Designing a minibinder against an Archaeoglobus nucleotidyltransferase domain protein

A leucine set among glutamates and valines on one helix is the most distinctive residue of this site. It belongs to our target, a nucleotidyltransferase domain-containing protein from Archaeoglobus sp.

Target sequence: MTTDVRAHTVDESEREKIVKKLTEVLRGKEEVIFAYLHGSFLTGNFRDVDVAVYLTESKDVSYELNLEVELKEILKLPVDVRILNSAPLSFRFNVIKNGLILFSRDERARSEFESKTISEYHDFAYFRKRYRREALGI

Starting binder, 67 residues in two helices: MTRTELKTALLIRKLKTAVREKEDYLRDTQEAGMVSEAQARTIRQEISALQTAIAALKTLLAALEAQ

This is the structural model for those sequences.
């Protein structure tokens, strides 16, 4: 397992403050419909605070970089932002499965996003499992 | 935004895209059982190197913007 050279650790009280502040900032951005916290920040040592956002419309990497800068200034920790709208299926599923919802301003949109992602992932997993058996003997 | 700032921001975008492509590849192939532990370790090392470069470029960009 590759380890980031600049790993960070926070206690539970600090974690709760970070989550609360992150939620407040993101909720104030009208283009953000819902957001998740994910990655190693939730489980222990972390290099970045990993945030996934679903926007009113998809945007490019420039949006992510600008938001990362803003959040780093506020949290005093490195932040990685990824837009869910056009993210690969496996990433979207991972965020739903292992992430923590920060907020949602449109729960119908979030429910539809999660349902579609889960359905697509399960359909795709069947073909991957068959490949493993035939190609790898598992 | 100055020319140097723009070039720095564009390079950050390019490297971040490369990181994501490697992360997505690693996730997809590990879920499918199509990558060895040695291959996965190499890819993670490449990701780490790129992320270190991105962090340095973000620091540079912030310094340029403060001028």
């Amino acid at each position: 397992m590759t380890t980031d050279v600049r790993a960070h650790t926070v206690d539970e009280s600090e974690r709760e403050k970070i989550v609360k502040k992150l939620t407040e900032v993101l909720r104030g951005k009208e283009e953000v419909i819902f957001a998740y916290l994910h990655g190693s920040f939730l489980t222990g040592n972390f290099r970045d605070v990993d945030v996934a956002v679903y926007l009113t419309e998809s945007k490019d990497v420039s949006y992510e970089l600008n938001l990362e800068v803003e959040l780093k200034e506020i949290l005093k920790l490195p932040v990685d932002v990824r837009i869910l709208n056009s993210a690969p299926l496996s990433f979207r599923f991972n965020v739903i499965k292992n992430g923590l919802i920060l907020f949602s301003r449109d729960e119908r949109a979030r429910s539809e996003f999660e349902s579609k992602t889960i359905s697509e992932y399960h359909d795709f997993a069947y073909f991957r499992k068959r490949y493993r058996r035939e190609a790898l003997g598992i | 935004m100055t020319r140097t700032e723009l070039k720095t921001a564009l390079l950050i975008r390019k490297l971040k895209t490369a990181v994501r492509e490697k992360e997505d590849y690693l996730r997809d192939t590990q879920e499918a059982g199509m990558v060895s532990e040695a291959q996965a370790r190499t890819i993670r090392q490449e990701i780490s190197a790129l992320q270190t470069a991105i962090a340095a470029l973000k620091t540079l960009l912030a310094a340029l913007e403060a001028q």

Every structure and every effect on binding described here comes from computation, not experiment. Each design is compared with the baseline, the best design so far. The first baseline is the starting binder, which has no reliable modelled position on the target.

Design 1. Problem: What happens when binder Lys16, in the first helix, changes to Met? Solution: Computed binding goes down. Methionine keeps a long side chain but gives up the positive charge. Neither version docks convincingly, so no particular contact can be blamed.

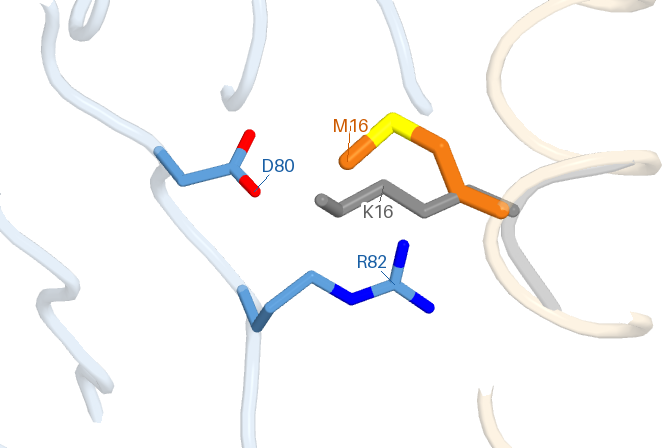
Lys16 to Met near target Asp80 and Arg82, with the old binder overlaid on the new pose, the old side chain gray, the new one orange and target residues blue. Each close-up shows one of several predicted models, with close polar atoms joined by dashes; the text goes by what most predictions agree on, which may be fewer bonds.

Design 2. Problem: One helical turn along, what does binder Arg20 to Ala do? Solution: It is predicted to diminish binding. Alanine suits a helix but has neither arginine's reach nor its charge. With placement uncertain before and after, contacts offer no explanation.

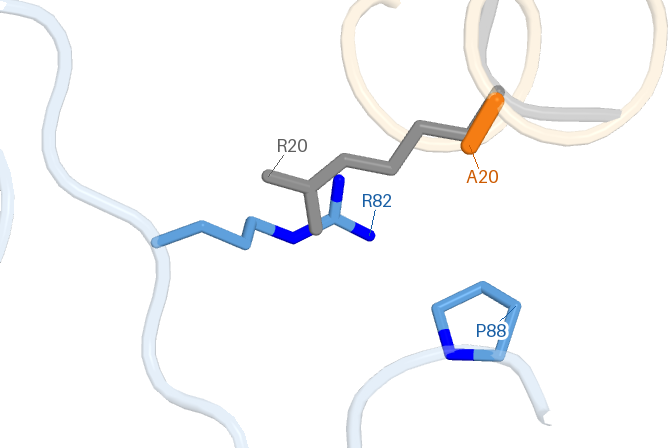
Arg20 to Ala near target Arg82 and Pro88, with the old binder overlaid on the new pose.

Design 3. Problem: How does binder Ser48 to Ala, in the second helix, fare? Solution: The substitution is predicted to be harmless, but brings no gain. Removing the hydroxyl leaves the binder's position unresolved, and the baseline stays.

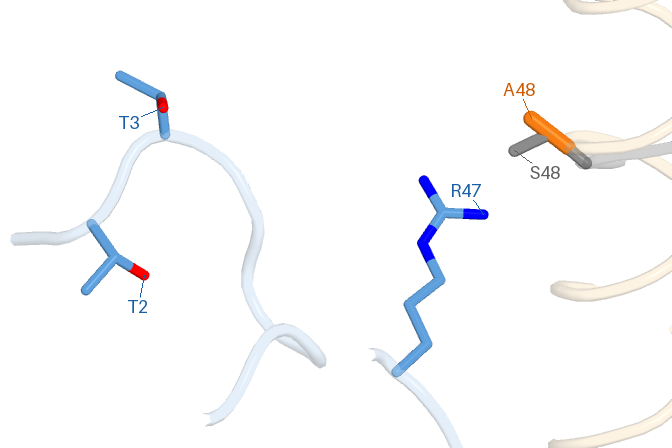
Ser48 to Ala, with target Thr2, Thr3 and Arg47.

Design 4. Problem: What about binder Glu31 to Asp, late in the first helix? Solution: Computed binding is about level. The shorter acid hydrogen-bonds to target Tyr121, though the baseline has no dependable pose to compare it with. Glu31 is retained.

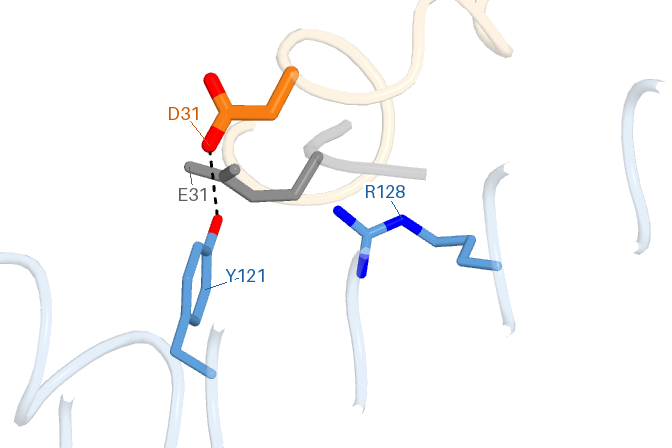
Glu31 to Asp, with target Tyr121 and Arg128.

Design 5. Problem: And if binder Glu31 changes to Val? Solution: The predicted effect is neutral again. Valine is branched and cannot hydrogen-bond through its side chain, but this design does not settle on the target, so we learn little about the position.

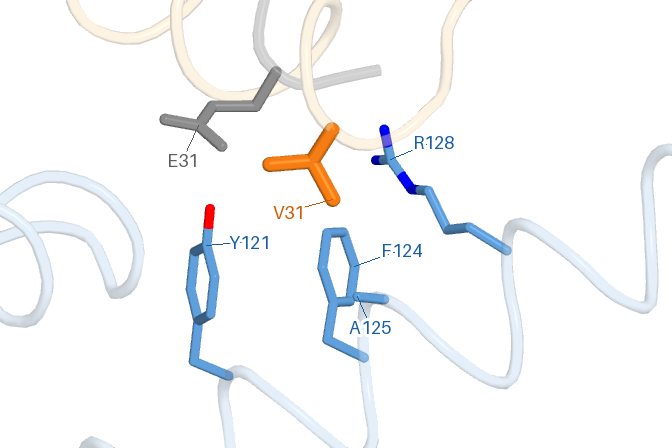
Glu31 to Val, with target Tyr121, Phe124, Ala125 and Arg128.

Design 6. Problem: What comes of binder Arg13 to Leu, in the first helix? Solution: This design is predicted to bind better. The previously unplaced binder now has a defined pose, with Leu13 nestled against target Val61, Ser62 and Leu65. That largely nonpolar patch probably accommodates leucine more readily than a charged arginine. This becomes the baseline.

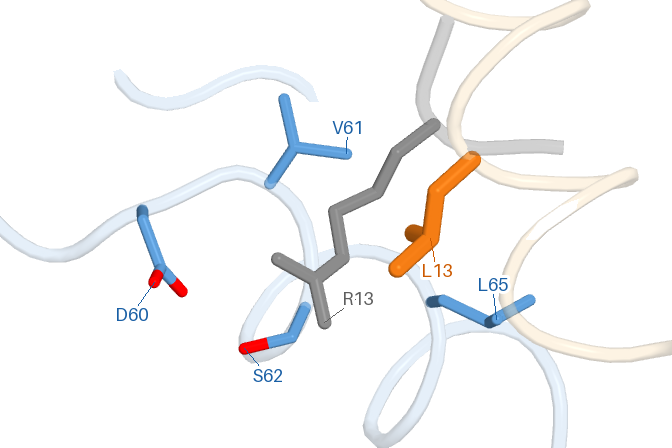
Arg13 to Leu, with target Asp60, Val61, Ser62 and Leu65.

Design 7. Problem: With Leu13 in place, how does binder Lys16 to Arg do? Solution: It is predicted to be harmful. Lys16 lies against target Val61 and Glu64, forms salt bridges with Glu64, Glu68 and Asp80, and hydrogen-bonds to the backbone of Val81. With arginine, the pose becomes unreliable. Since methionine also fares worse, this acidic cluster seems to need both the charge and the compact tip of lysine.

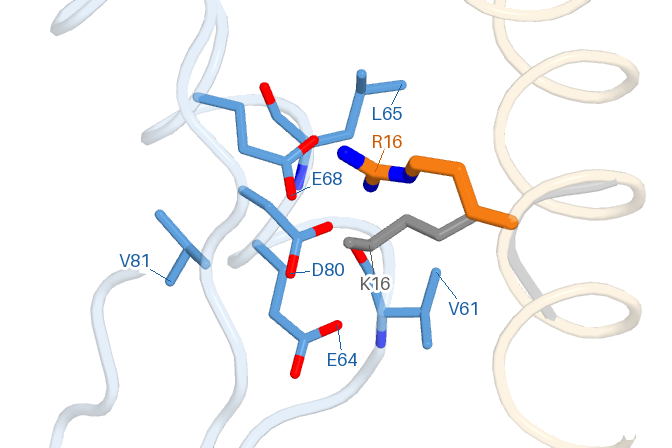
Lys16 to Arg, overlaid on the baseline pose, with target Glu64, Glu68, Asp80 and Val81.

Design 8. Problem: What does binder Glu31 to Asp do on this baseline? Solution: Computed binding hardly moves. Glutamate both rests on target Tyr121 and hydrogen-bonds to it, while aspartate keeps only the hydrogen bond. The extra packing apparently matters little, and Glu31 stays.

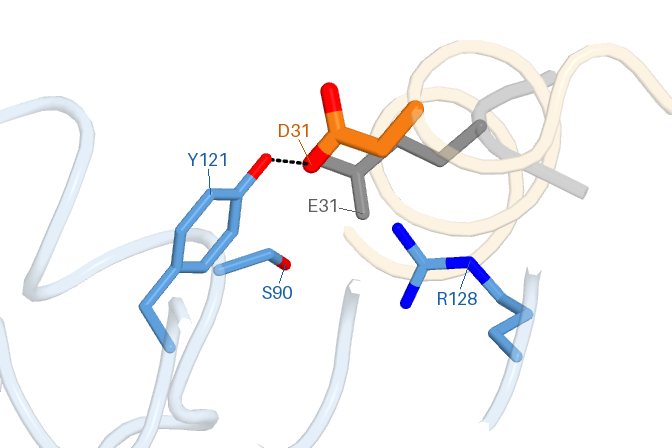
Glu31 to Asp, with target Ser90, Tyr121 and Arg128.

Design 9. Problem: What is the effect of binder Ala9 to Leu, a turn before Leu13? Solution: The design is predicted to bind worse. Either side chain only grazes target Leu65. Meanwhile, binder Leu13 loses touch with target Ser62, and binder Lys16 loses its salt bridge to target Glu64. The added bulk may nudge the helix without gaining useful packing.

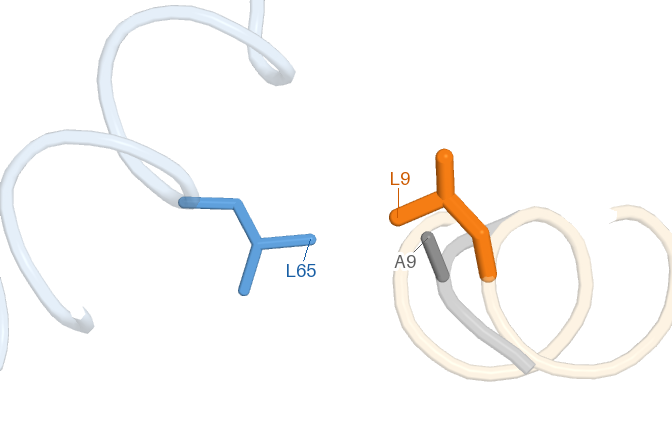
Ala9 to Leu, with target Leu65.

Design 10. Problem: Does binder Ala56 to Asn, in the second helix, make a difference? Solution: Predicted binding is essentially unchanged. Alanine has no consistent partner, and asparagine merely brushes target Met1. The position appears peripheral, and Ala56 remains.

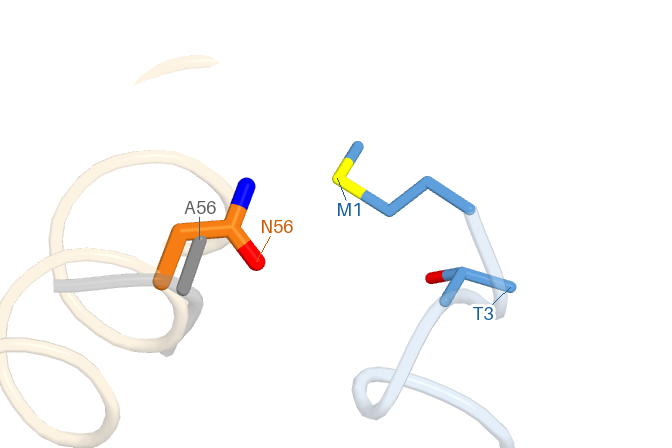
Ala56 to Asn, with target Met1 and Thr3.

Design 11. Problem: What follows from binder Glu65 to Arg, near the end of the second helix? Solution: Computed binding goes up, and the substitution joins the baseline. Glutamate makes no lasting contact, whereas arginine lightly touches target Asn66 and Val69. Such faint contacts explain little. Reversing the charge may suit a target helix that carries Glu68 and Glu73.

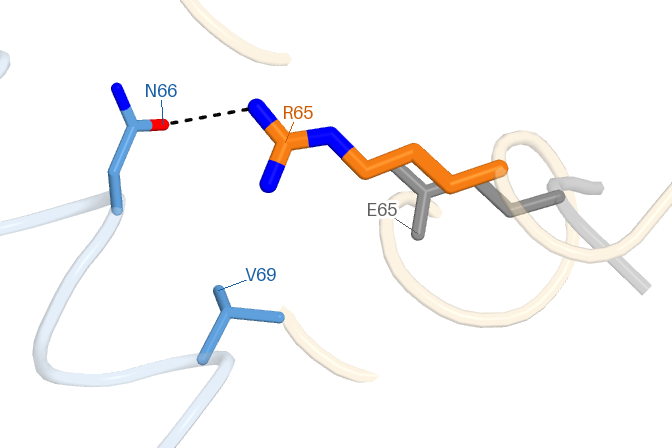
Binder Glu65 to Arg, with target Asn66 and Val69.

Design 12. Problem: How does binder Gln51 to Lys, midway along the second helix, compare? Solution: It is predicted to be helpful. Glutamine hydrogen-bonds to target Arg47 and lies against it, while lysine keeps only the packing. Losing a hydrogen bond does not explain a gain, but the new positive charge may complement neighboring target Asp48. Lys51 is carried forward.

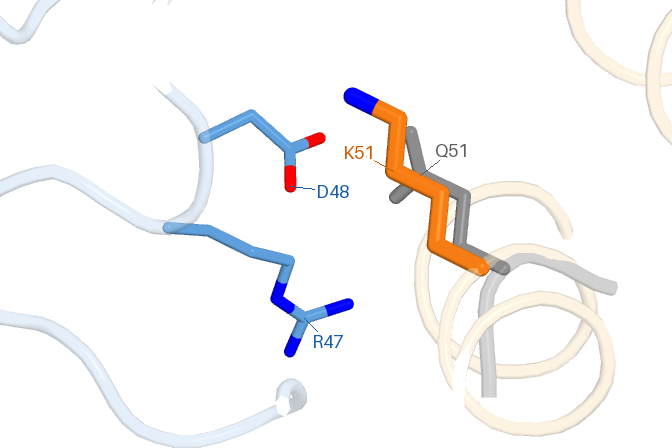
Gln51 to Lys, with target Arg47 and Asp48.

Design 13. Problem: What happens when binder Ile12 to Ala, in the first helix, is combined with Thr52 to Asp, in the second? Solution: The pair is predicted to boost binding greatly. Ala12 still sits against target Leu65, as isoleucine does. Position 52 trades threonine's contact with target Val5 for packing against Arg6 and salt bridges to Arg6 and Arg47, a natural match for an acid. Binder Lys16 also gains packing on target Glu68, and binder Lys58 on Glu68 and Val69. A smaller residue 12 may let the helices sit closer, but neither substitution is tested alone, so the credit cannot be divided. Both enter the baseline.

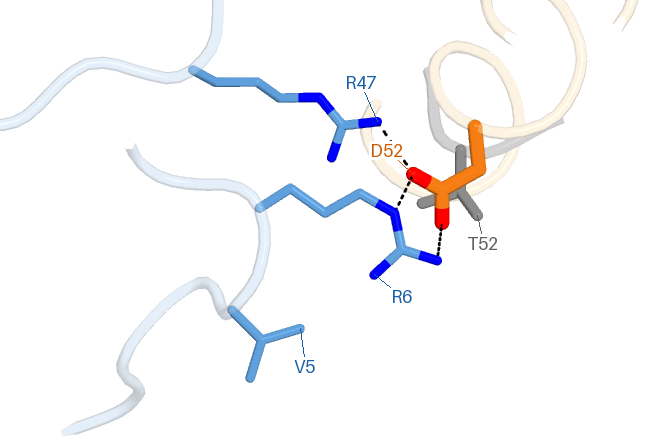
Thr52 to Asp, with target Val5, Arg6 and Arg47.

Design 14. Problem: What does binder Leu13 to Ile do? Solution: The swap is predicted to be harmless, with no clear benefit. Isoleucine keeps leucine's contacts with target Val61 and Leu65 and adds Ser62. The patch seems to accept either nonpolar shape, and Leu13 stays.

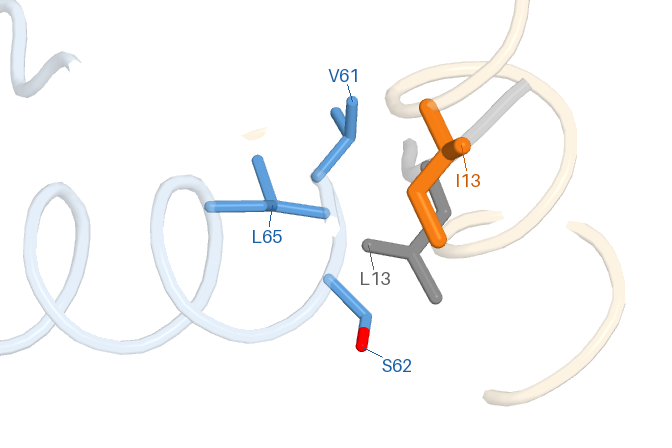
Leu13 to Ile, with target Val61, Ser62 and Leu65.

Design 15. Problem: How about binder Lys58 to Phe, in the second helix? Solution: Computed binding goes down sharply. Lysine runs along target Leu65, Glu68 and Val69, forming a salt bridge with Glu68 and a hydrogen bond to the Val79 backbone. Phenylalanine keeps only the packing on Leu65 and Val69. Elsewhere, binder Ala12 leaves target Leu65, and binder Lys16 loses its Glu64 salt bridge and Glu68 packing. New contacts, from binder Lys16 to target Leu65 and binder Arg20 to target Asp80, do not compensate. The ring probably both removes a polar anchor and unsettles the neighboring helix.

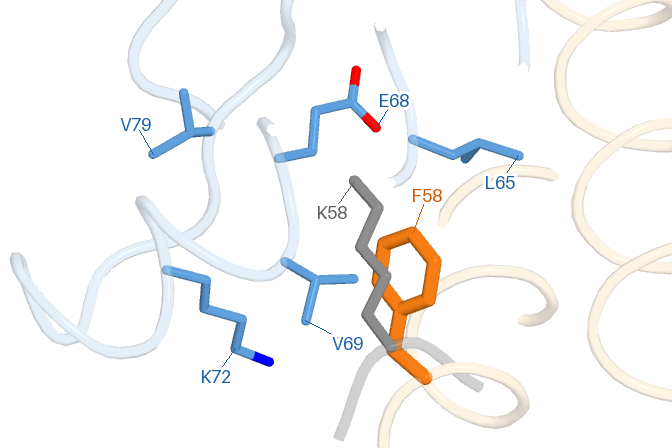
Lys58 to Phe, with target Leu65, Glu68, Val69 and Val79.

Design 16. Problem: What do binder Glu31 to Asn and Ser48 to Pro do together? Solution: Predicted binding stays much the same. Asn31 gives up the hydrogen bond to target Tyr121 and only skims Ser90, Tyr121 and Arg128. Pro48 loses serine's hydrogen bonds to target Arg47, leaving a glancing contact. A potentially repulsive approach between binder Glu23 and target Asp80 also disappears. Either these bonds matter little or the effects cancel. Neither substitution is kept.

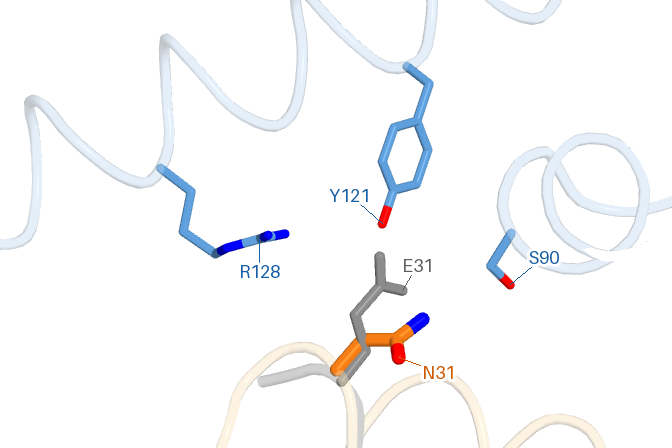
Glu31 to Asn, with target Ser90, Tyr121 and Arg128.

The best overall is design 13, which carries Ile12 to Ala, Arg13 to Leu, Gln51 to Lys, Thr52 to Asp and Glu65 to Arg. It has a confidently modelled interface and is predicted to bind far better than the starting binder.

Final sequence: MTRTELKTALLALKLKTAVREKEDYLRDTQEAGMVSEAQARTIRQEISALKDAIAALKTLLAALRAQ

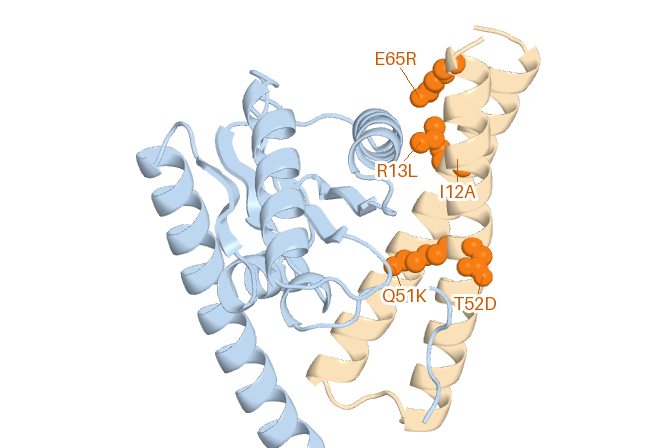
The final complex, with the target pale blue, the binder pale orange and side chains that differ from the start as orange spheres.

So what does this target want? The predictions favor a nonpolar center with well-placed charges around it. Target Val61 and Leu65 take leucine or isoleucine at binder position 13, with binder Ala12 and Leu61 also covering Leu65. Two binder lysines appear to be the anchors: Lys16 pairs with target Glu64, Glu68 and Asp80, and Lys58 with Glu68. Each also hydrogen-bonds to the backbone of a target strand.

Further out, the predictions favor binder Lys51, which pairs with target Asp48 in the final model, and binder Arg65, which there hydrogen-bonds to target Asn66. They also favor binder Asp52 facing target Arg6 and Arg47, at least in combination with Ala12. Binder Arg20, with its salt bridge to target Glu64, looks worth keeping, while binder positions 31, 48 and 56 tolerate the substitutions tried.

The predictions argue against arginine at binder position 13, leucine at 9, methionine or arginine at 16, alanine at 20 and, above all, phenylalanine at 58.